The target, D-alanine--poly(phosphoribitol) ligase subunit 2 from bacteria, presents a chemically mixed site in which helices and loops bring acidic, hydroxyl and hydrophobic side chains close together. An antibody Fv must cover the nonpolar surface while compensating the polar groups it strips of water. All structures and binding effects described here are computed estimates, which experiments would have to confirm.

Target sequence: MSDELKDIVLKYVIDEYLEDDSEPITYDTPLISGGIVDSFSMVSLKRFLENKYKISIPDDQATPEAFDSVDKIAVLVKKFTKA

Starting Fv: VH: QVQLQQSDAELVKPGASVKISCKASGYDFTLYDIHWVKQKPEQGLEWIGYINPLYGTTKYNEKFKGKATLTADKSSSTAYMQLNSLTSEDSAVYFCKMEPGPYWGQGTTLTVSS VL: DIVMTQSQKFMSTSLGNRVSVTCKASQNIKNAYAWFQQKPGQSPKTLIYSLIPGLSGVPDRFTGSGSGTDFTLTINNVQSEDLAEYFCQQARSYPRTFGGGTKLEIK

Co-folded model of the target and the binder:
């Protein structure tokens, strides 16, 4: 599993939560702490990933800390995907 | 048993400042944003801003920049909104609300009277 | 700012009926919407966040639908406790903005 997961997450964040003239973001850009993704958007992102990868992420693991970067989100998603 | 308990009504003079509190209970305070909303009698709802209690990250409606300051204290599970340089236009009911979720505070009535 | 318009300020219905409260956004907000209920003398309560099924303490007779610019709150089997004002909100961009409200009366 290459960086495809990270690119999918990054694209979703750009497409759904950033304005057209926003600064570029990277895999380590702070999403929650940086104000790009709020709690409402985090729920939307979680549901997107669950549907895309056919997984269920427990609410107690879908924390703001776990969602604070594309890198961290990829780590969380990989815990629930079968390899 | 999720509850957002706001501080009592305030009667203050123009030019003063006030700090409204919103104490959360029944859930992990750091997992959800706290939004603040203004409602004047017979008027709609107006969004002031939000705070993320885990990181302290805030965003404000441009209309309230310089008027409102949002803070949160994780140790007491309490969010605060300070309103500065009060005028009669600031007289309203102010709500805190959990987002996402159905829970709102009971409201704090602010009356600014000369 | 995105303007949210609720063109009907008042609606009247009878117990057991189905009603639809509508809301229009001034620009595409995709599916980023919410609906709130405020009963007389009370604080608001969130009924609907898009993509979150079955909020705690919200009867399943309340449903939200729509995407883009046109949104509907549907109340099935209207009960006497549904006497309230209903507000839509967009959550697509900042500042968050609310509709002007629709007061539901029950005859």

Residues are numbered sequentially along each chain. Each variant is compared with the parent sequence, the best design up to that point.

## Variant 1: heavy-chain 55, light-chain 30 and 49

Once heavy-chain Tyr55 is mutated to Arg, light-chain Lys30 to Tyr and light-chain Tyr49 to Val, the predicted interaction is severely undermined. In the parent, Tyr55 lies against target Ile32, Ser33, Pro64 and Asp68, Lys30 forms a salt bridge with target Glu16, and Tyr49 meets target Phe40. The variant cannot be placed reliably, and the loss cannot be assigned to any one mutation.

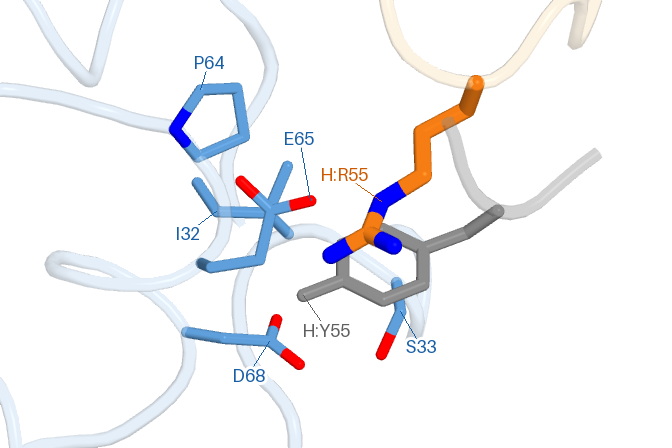
Heavy-chain Tyr55 to Arg near target Ile32, Ser33, Pro64, Glu65 and Asp68, with the old side chain gray, the new one orange and the target blue. The close-ups each come from a single predicted structure, whose polar contacts are dashed; the text counts only contacts that most of the models share.

## Variant 2: heavy-chain 31, 52 and 59

Relative to the parent sequence, heavy-chain Leu31 to Ile, Asn52 to Asp and Lys59 to Thr make predicted binding much weaker. Originally, Leu31 rests on target Thr63, Asn52 grazes target Ile32, and Lys59 hydrogen-bonds to the target Gly35 backbone. No dependable pose emerges. Adding negative charge and removing positive charge may both be unwelcome at a site rich in carboxylates.

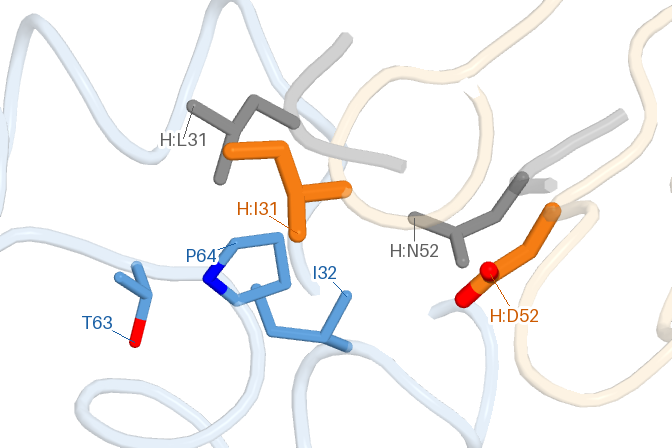
Heavy-chain Leu31 to Ile and Asn52 to Asp, overlaid on the parent pose, with target Ile32, Thr63 and Pro64.

## Variant 3: heavy-chain 100

For heavy-chain Pro100 to Ser, the computed effect on binding is unfavorable. The proline ring in CDR-H3 sits against target Ser39 and Val43, which serine only brushes. New contacts elsewhere with target Ser39 and Phe40 do not compensate, suggesting that a small polar group supplies too little nonpolar surface here.

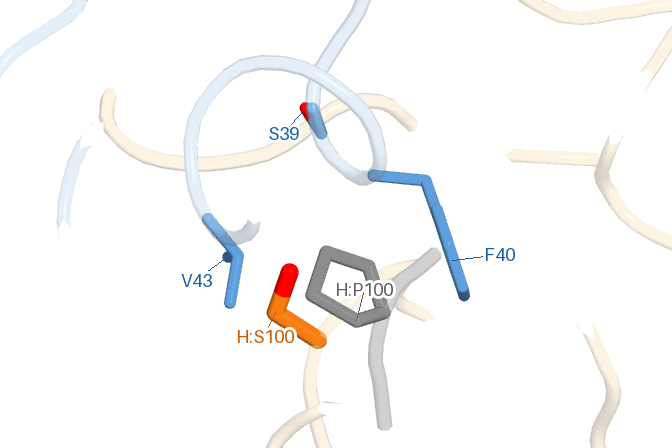
Heavy-chain Pro100 to Ser beside target Ser39, Phe40 and Val43.

## Variant 4: light-chain 92

Light-chain Arg92 to Gly is judged neutral for predicted binding. The CDR-L3 arginine hydrogen-bonds to the backbone of target Glu16, whereas glycine makes no lasting contact. This bond appears dispensable, perhaps because it gains little over hydrogen bonding to water. Arg92 is retained.

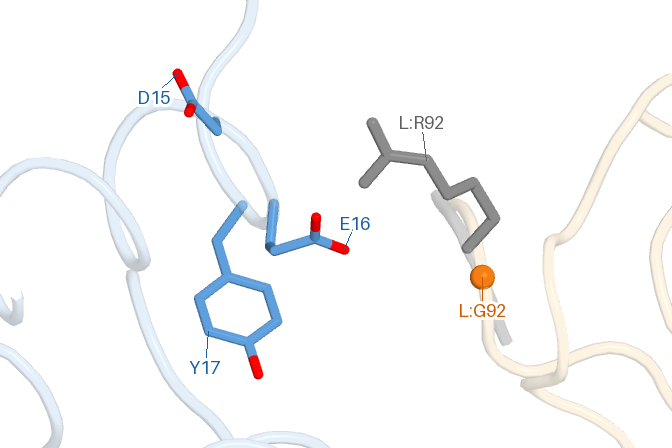
Light-chain Arg92 to Gly near target Asp15, Glu16 and Tyr17.

## Variant 5: heavy-chain 50

With heavy-chain Tyr50 to Ser, the prediction is for better binding. The CDR-H2 tyrosine only skims target Gly35 and Asp38, and serine has no steady contact at all. Elsewhere, light-chain Ala32 gains contact with target Phe40, while heavy-chain Thr57 loses its packing against target Ser33. Removing a bulky ring may let the Fv settle differently, although the contacts offer no firm explanation. Ser50 enters the parent sequence.

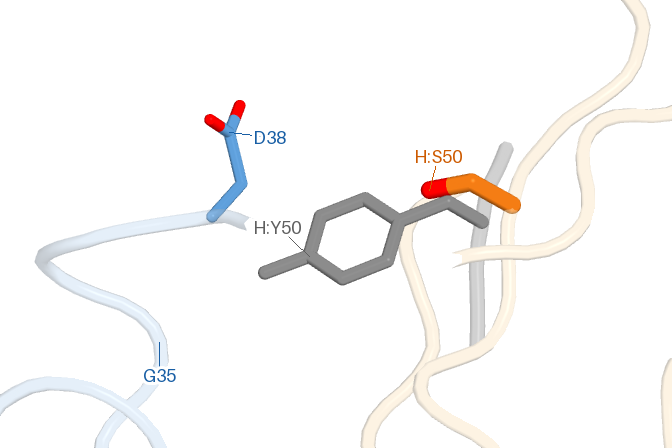
Heavy-chain Tyr50 to Ser with target Gly35 and Asp38.

## Variant 6: heavy-chain 32

Once heavy-chain Tyr32 is mutated to Asn, the modelled interaction is weakened. Both residues make only marginal contact with target Ser39. However, heavy-chain Pro100 loses its packing against target Val43, despite a new salt bridge from light-chain Arg92 to target Glu16. The aromatic ring in CDR-H1 may therefore help to position CDR-H3.

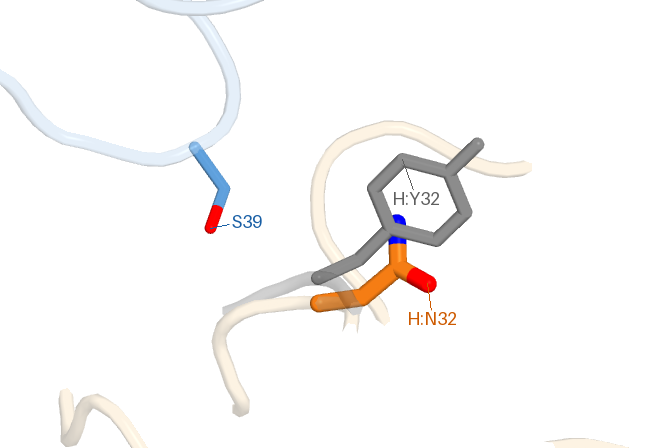
Heavy-chain Tyr32 to Asn beside target Ser39.

## Variant 7: heavy-chain 33 and 55, light-chain 91

Compared with the parent, heavy-chain Asp33 to Gly and Tyr55 to Leu, together with light-chain Ala91 to Tyr, make predicted binding far weaker. Asp33 normally hydrogen-bonds to both the side chain and backbone of target Ser39, Tyr55 covers target Ile32 and Ser33, and Ala91 contacts target Phe40. The variant has no trustworthy pose. Lost polar bonds, reduced packing and crowding at Phe40 are all plausible causes.

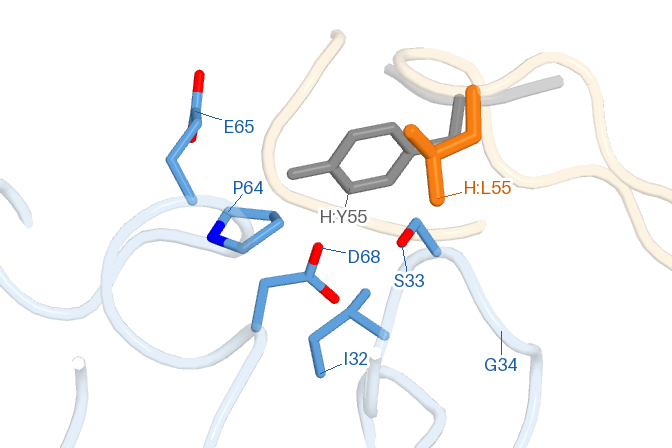
Heavy-chain Tyr55 to Leu, overlaid on the parent pose, with target Ile32, Ser33, Gly34, Pro64, Glu65 and Asp68.

## Variant 8: heavy-chain 100

For heavy-chain Pro100 to Met, the computed effect is essentially null. Proline now contacts target Ser39, Phe40 and Val43. Methionine keeps only Val43, while other binder residues gain contacts with target Ser39, Met42 and Val43. Its advantage over serine suggests that nonpolar contact with Val43 matters more than the proline ring itself. Pro100 stays.

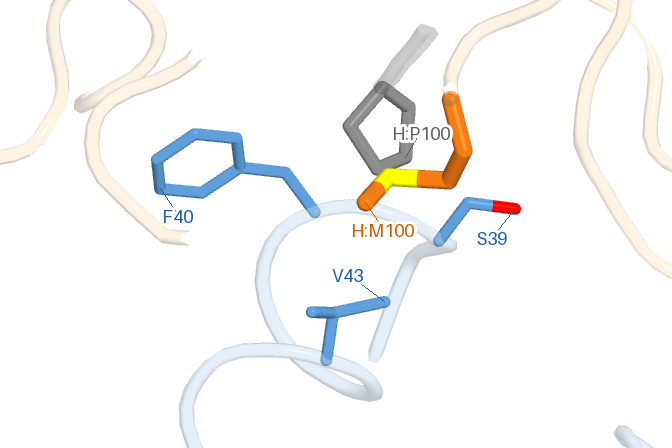
Heavy-chain Pro100 to Met against target Ser39, Phe40 and Val43.

## Variant 9: heavy-chain 33, light-chain 51 and 92

Heavy-chain Asp33 to Asn, with light-chain Leu51 to Ile and Arg92 to Lys, earns a neutral verdict on predicted binding. Asn33 removes a negative charge near target Asp38 but keeps only the backbone-mediated bond to target Ser39, along with its packing. Ile51 adds target Val43 to the leucine's contacts with Phe40, Ser44 and Arg47, while Lys92 scarcely reaches target Glu16. Gains and losses may cancel, and the parent stands.

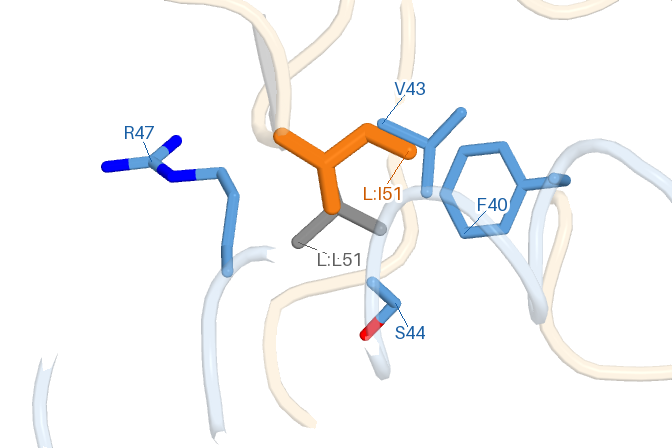
Light-chain Leu51 to Ile among target Phe40, Val43, Ser44 and Arg47.

## Variant 10: heavy-chain 57

Heavy-chain Thr57 to Val is expected to bind better. The CDR-H2 threonine hydrogen-bonds to the backbone of target Ser33, whereas the similarly shaped valine packs against that residue. The hydroxyl may not repay the cost of shedding its water, making a methyl group the better fit. Val57 is carried forward.

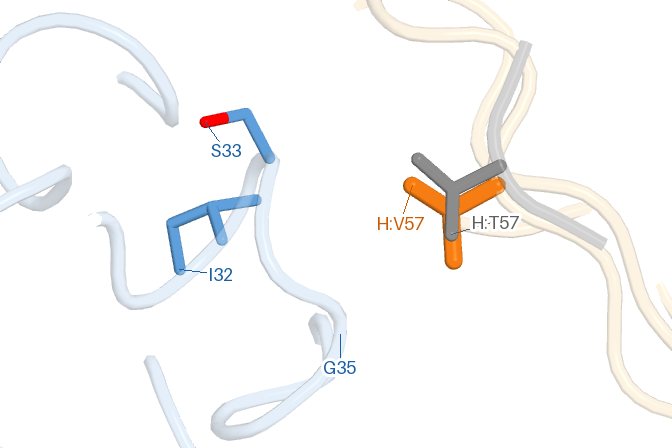
Heavy-chain Thr57 to Val beside target Ile32, Ser33 and Gly35.

## Variant 11: heavy-chain 30 and 59, light-chain 32

Once heavy-chain Thr30 and Lys59 are both mutated to Ile, and light-chain Ala32 to Thr, the predicted interaction is greatly undermined. Position 30 still grazes target Pro64 and position 32 still meets target Phe40, but Ile59 cannot make the lysine's hydrogen bond to target Gly35. Packing also lapses between heavy-chain Tyr55 and target Pro64, and between light-chain Tyr94 and target Asp38. The Gly35 bond also disappears in the neutral variant 9, so its loss is probably not the whole explanation.

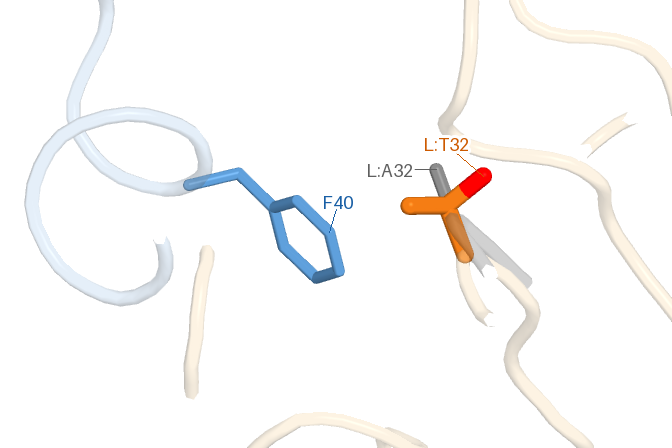
Light-chain Ala32 to Thr against target Phe40.

## Variant 12: heavy-chain 33 and 54, light-chain 53

Relative to the parent, heavy-chain Asp33 to Leu and Leu54 to Phe, with light-chain Pro53 to Gly, leave modelled binding much weaker. In the parent, Asp33 bonds to target Ser39, Leu54 rests on target Pro64 and Glu65, and Pro53 lightly touches target Arg47. The variant's placement is uncertain. Since Asn is tolerated at position 33 while Gly and Leu occur in heavily penalized combinations, a polar side chain may be needed there.

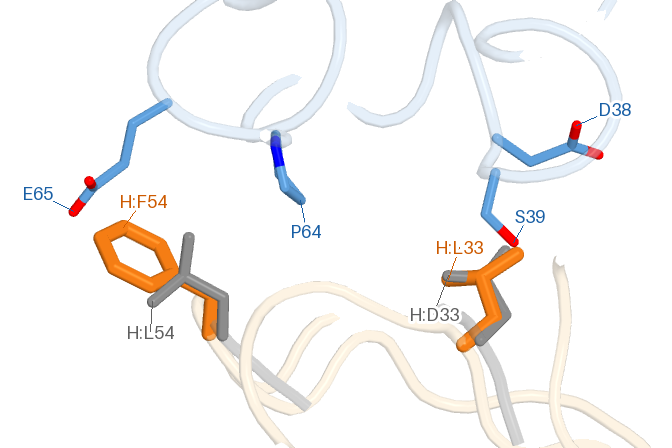
Heavy-chain Asp33 to Leu and Leu54 to Phe, overlaid on the parent pose, with target Asp38, Ser39, Pro64 and Glu65.

## Variant 13: heavy-chain 100

The effect of heavy-chain Pro100 to Asn on predicted binding is unfavorable. Close packing against target Ser39, Phe40 and Val43 gives way to glancing contact, and light-chain Tyr94 loses its packing on target Asp38. With Ser and Asn both penalized and Met tolerated, this position appears to prefer a nonpolar side chain.

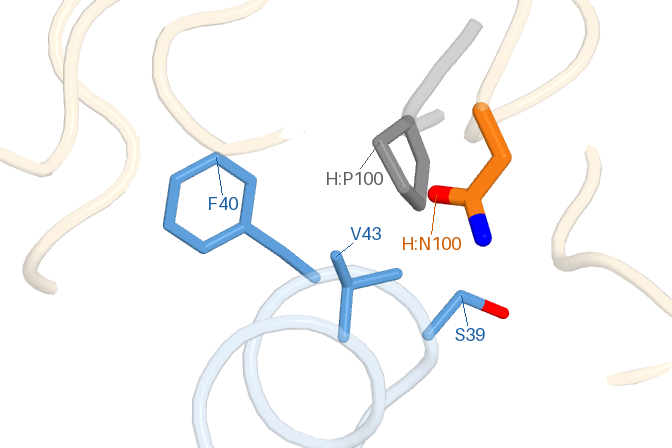
Heavy-chain Pro100 to Asn facing target Ser39, Phe40 and Val43.

## Variant 14: heavy-chain 59, light-chain 51 and 91

Heavy-chain Lys59 to Arg, with light-chain Leu51 to Trp and Ala91 to Leu, yields a predicted gain. Arg59 keeps the bond to the target Gly35 backbone and also lies against target Asp38, a suitable partner for its charge. In CDR-L2, Trp51 retains contact with target Phe40 and the backbone bond to Arg47, adds packing on target Val43 and Arg47, and hydrogen-bonds to target Ser44. Leu91 offers Phe40 a larger hydrophobic partner than alanine. Their contributions are not separated here, and all three enter the parent sequence.

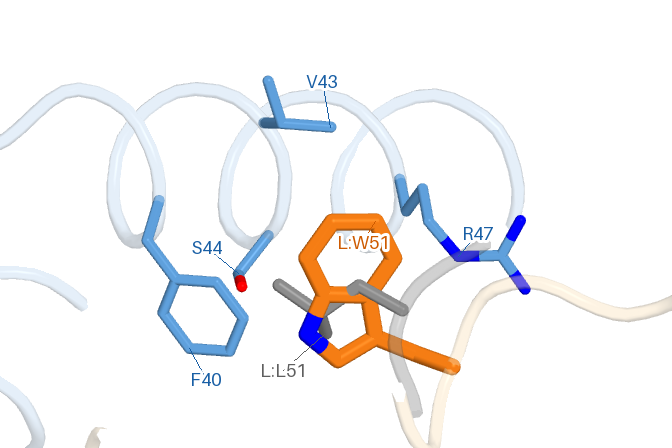
Light-chain Leu51 to Trp among target Phe40, Val43, Ser44 and Arg47.

## Variant 15: light-chain 94

Light-chain Tyr94 to Arg is predicted to bind far worse. The CDR-L3 tyrosine hydrogen-bonds to and packs against target Asp38, but arginine forms no salt bridge in its place and only grazes target Gly35. Heavy-chain Pro100 also loses contact with target Phe40, and light-chain Trp51 its bond to target Ser44. With light-chain Arg96 and heavy-chain Arg59 already at Asp38, another long cation may crowd the region and disturb the wider interface.

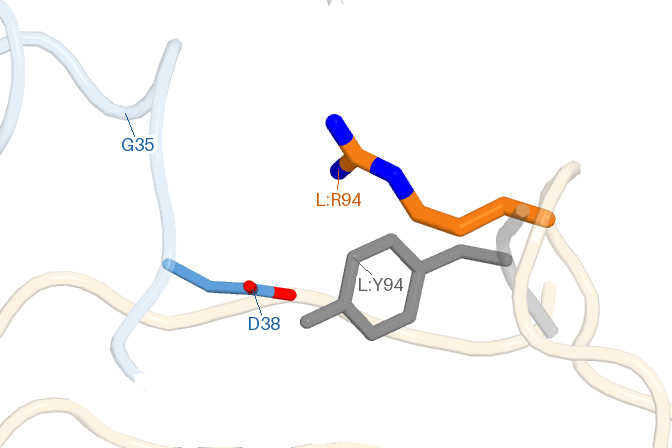
Light-chain Tyr94 to Arg near target Gly35 and Asp38.

## Variant 16: heavy-chain 59, light-chain 51 and 94

Once heavy-chain Arg59 is mutated to Lys, light-chain Trp51 to Val and light-chain Tyr94 to Asn, the predicted interaction is largely preserved. Lys59 keeps the bond to target Gly35 but leaves Asp38. Val51 packs on target Phe40 and Ser44 without the tryptophan's hydrogen bonds, and Asn94 makes no persistent contact. The contacts do not explain this tolerance, but it suggests that the Arg94 penalty owes more to introducing arginine than to losing tyrosine. The parent is unchanged.

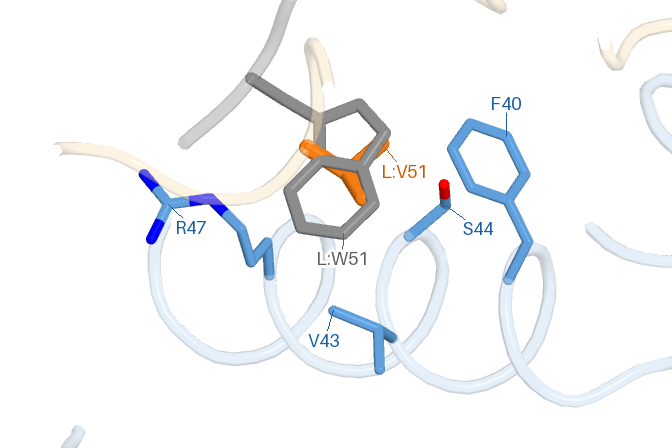
Light-chain Trp51 to Val with target Phe40, Val43, Ser44 and Arg47.

## Variant 17: light-chain 51

Relative to the parent, light-chain Trp51 to Ile makes predicted binding neither stronger nor weaker. Isoleucine keeps the packing on target Phe40 and Val43 and the backbone bond to target Arg47, but gives up the Ser44 hydrogen bond and the packing on Arg47. Hydrophobic coverage thus seems sufficient, and the gain in variant 14 probably does not require the indole ring. Trp51 is kept.

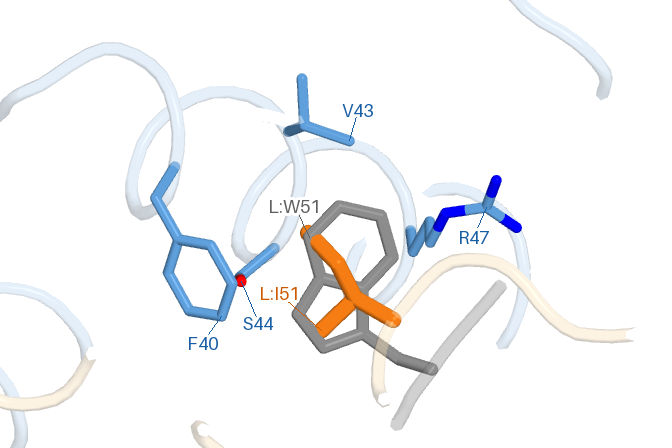
Light-chain Trp51 to Ile beside target Phe40, Val43, Ser44 and Arg47.

## The resulting design

The best design overall is variant 14, which carries heavy-chain Tyr50 to Ser, Thr57 to Val and Lys59 to Arg, and light-chain Leu51 to Trp and Ala91 to Leu. It is predicted to bind far better than the starting Fv, with a confidently modelled interface.

Final sequence: VH: QVQLQQSDAELVKPGASVKISCKASGYDFTLYDIHWVKQKPEQGLEWIGSINPLYGVTRYNEKFKGKATLTADKSSSTAYMQLNSLTSEDSAVYFCKMEPGPYWGQGTTLTVSS VL: DIVMTQSQKFMSTSLGNRVSVTCKASQNIKNAYAWFQQKPGQSPKTLIYSWIPGLSGVPDRFTGSGSGTDFTLTINNVQSEDLAEYFCQQLRSYPRTFGGGTKLEIK

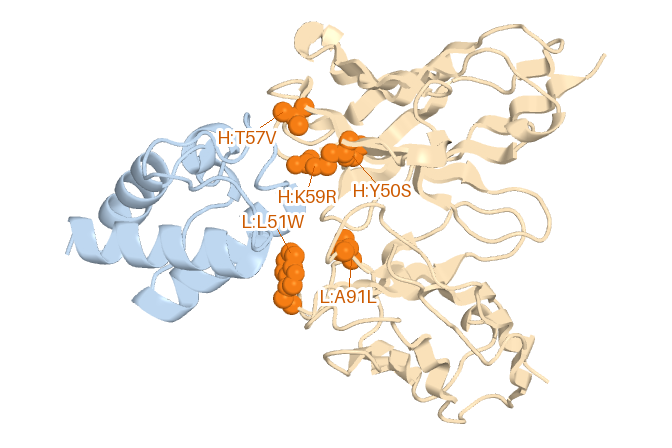
The final complex, with the target pale blue, the binder pale orange and side chains that differ from the start as orange spheres.

## What the target asks of a binder

The predictions favor nonpolar coverage of target Phe40 and Val43. Heavy-chain position 100 suits Pro or Met, and light-chain position 51 accepts several hydrophobic residues, with light-chain Ala32, Tyr49 and Leu91 completing the surroundings of Phe40. Heavy-chain Tyr32 appears to support this region. Along the target loop at Ser33 and Gly35, the predictions favor heavy-chain Val57 and a small residue at heavy-chain position 50. Heavy-chain Tyr55 covers target Ile32 through to Asp68's vicinity by way of Ser33 and Pro64, although its contribution is never tested alone.

The polar groups appear best served by Asp or Asn at heavy-chain position 33 for target Ser39, Arg or Lys at heavy-chain position 59 for the target Gly35 backbone, and light-chain Arg96 for target Asp38, though none is examined in isolation. The bond from light-chain Arg92 to target Glu16 seems optional. The clearest things to avoid are small polar residues at heavy-chain position 100, Asn at heavy-chain position 32 and Arg at light-chain position 94, where an opposite charge near the target's carboxylate brings a large predicted loss.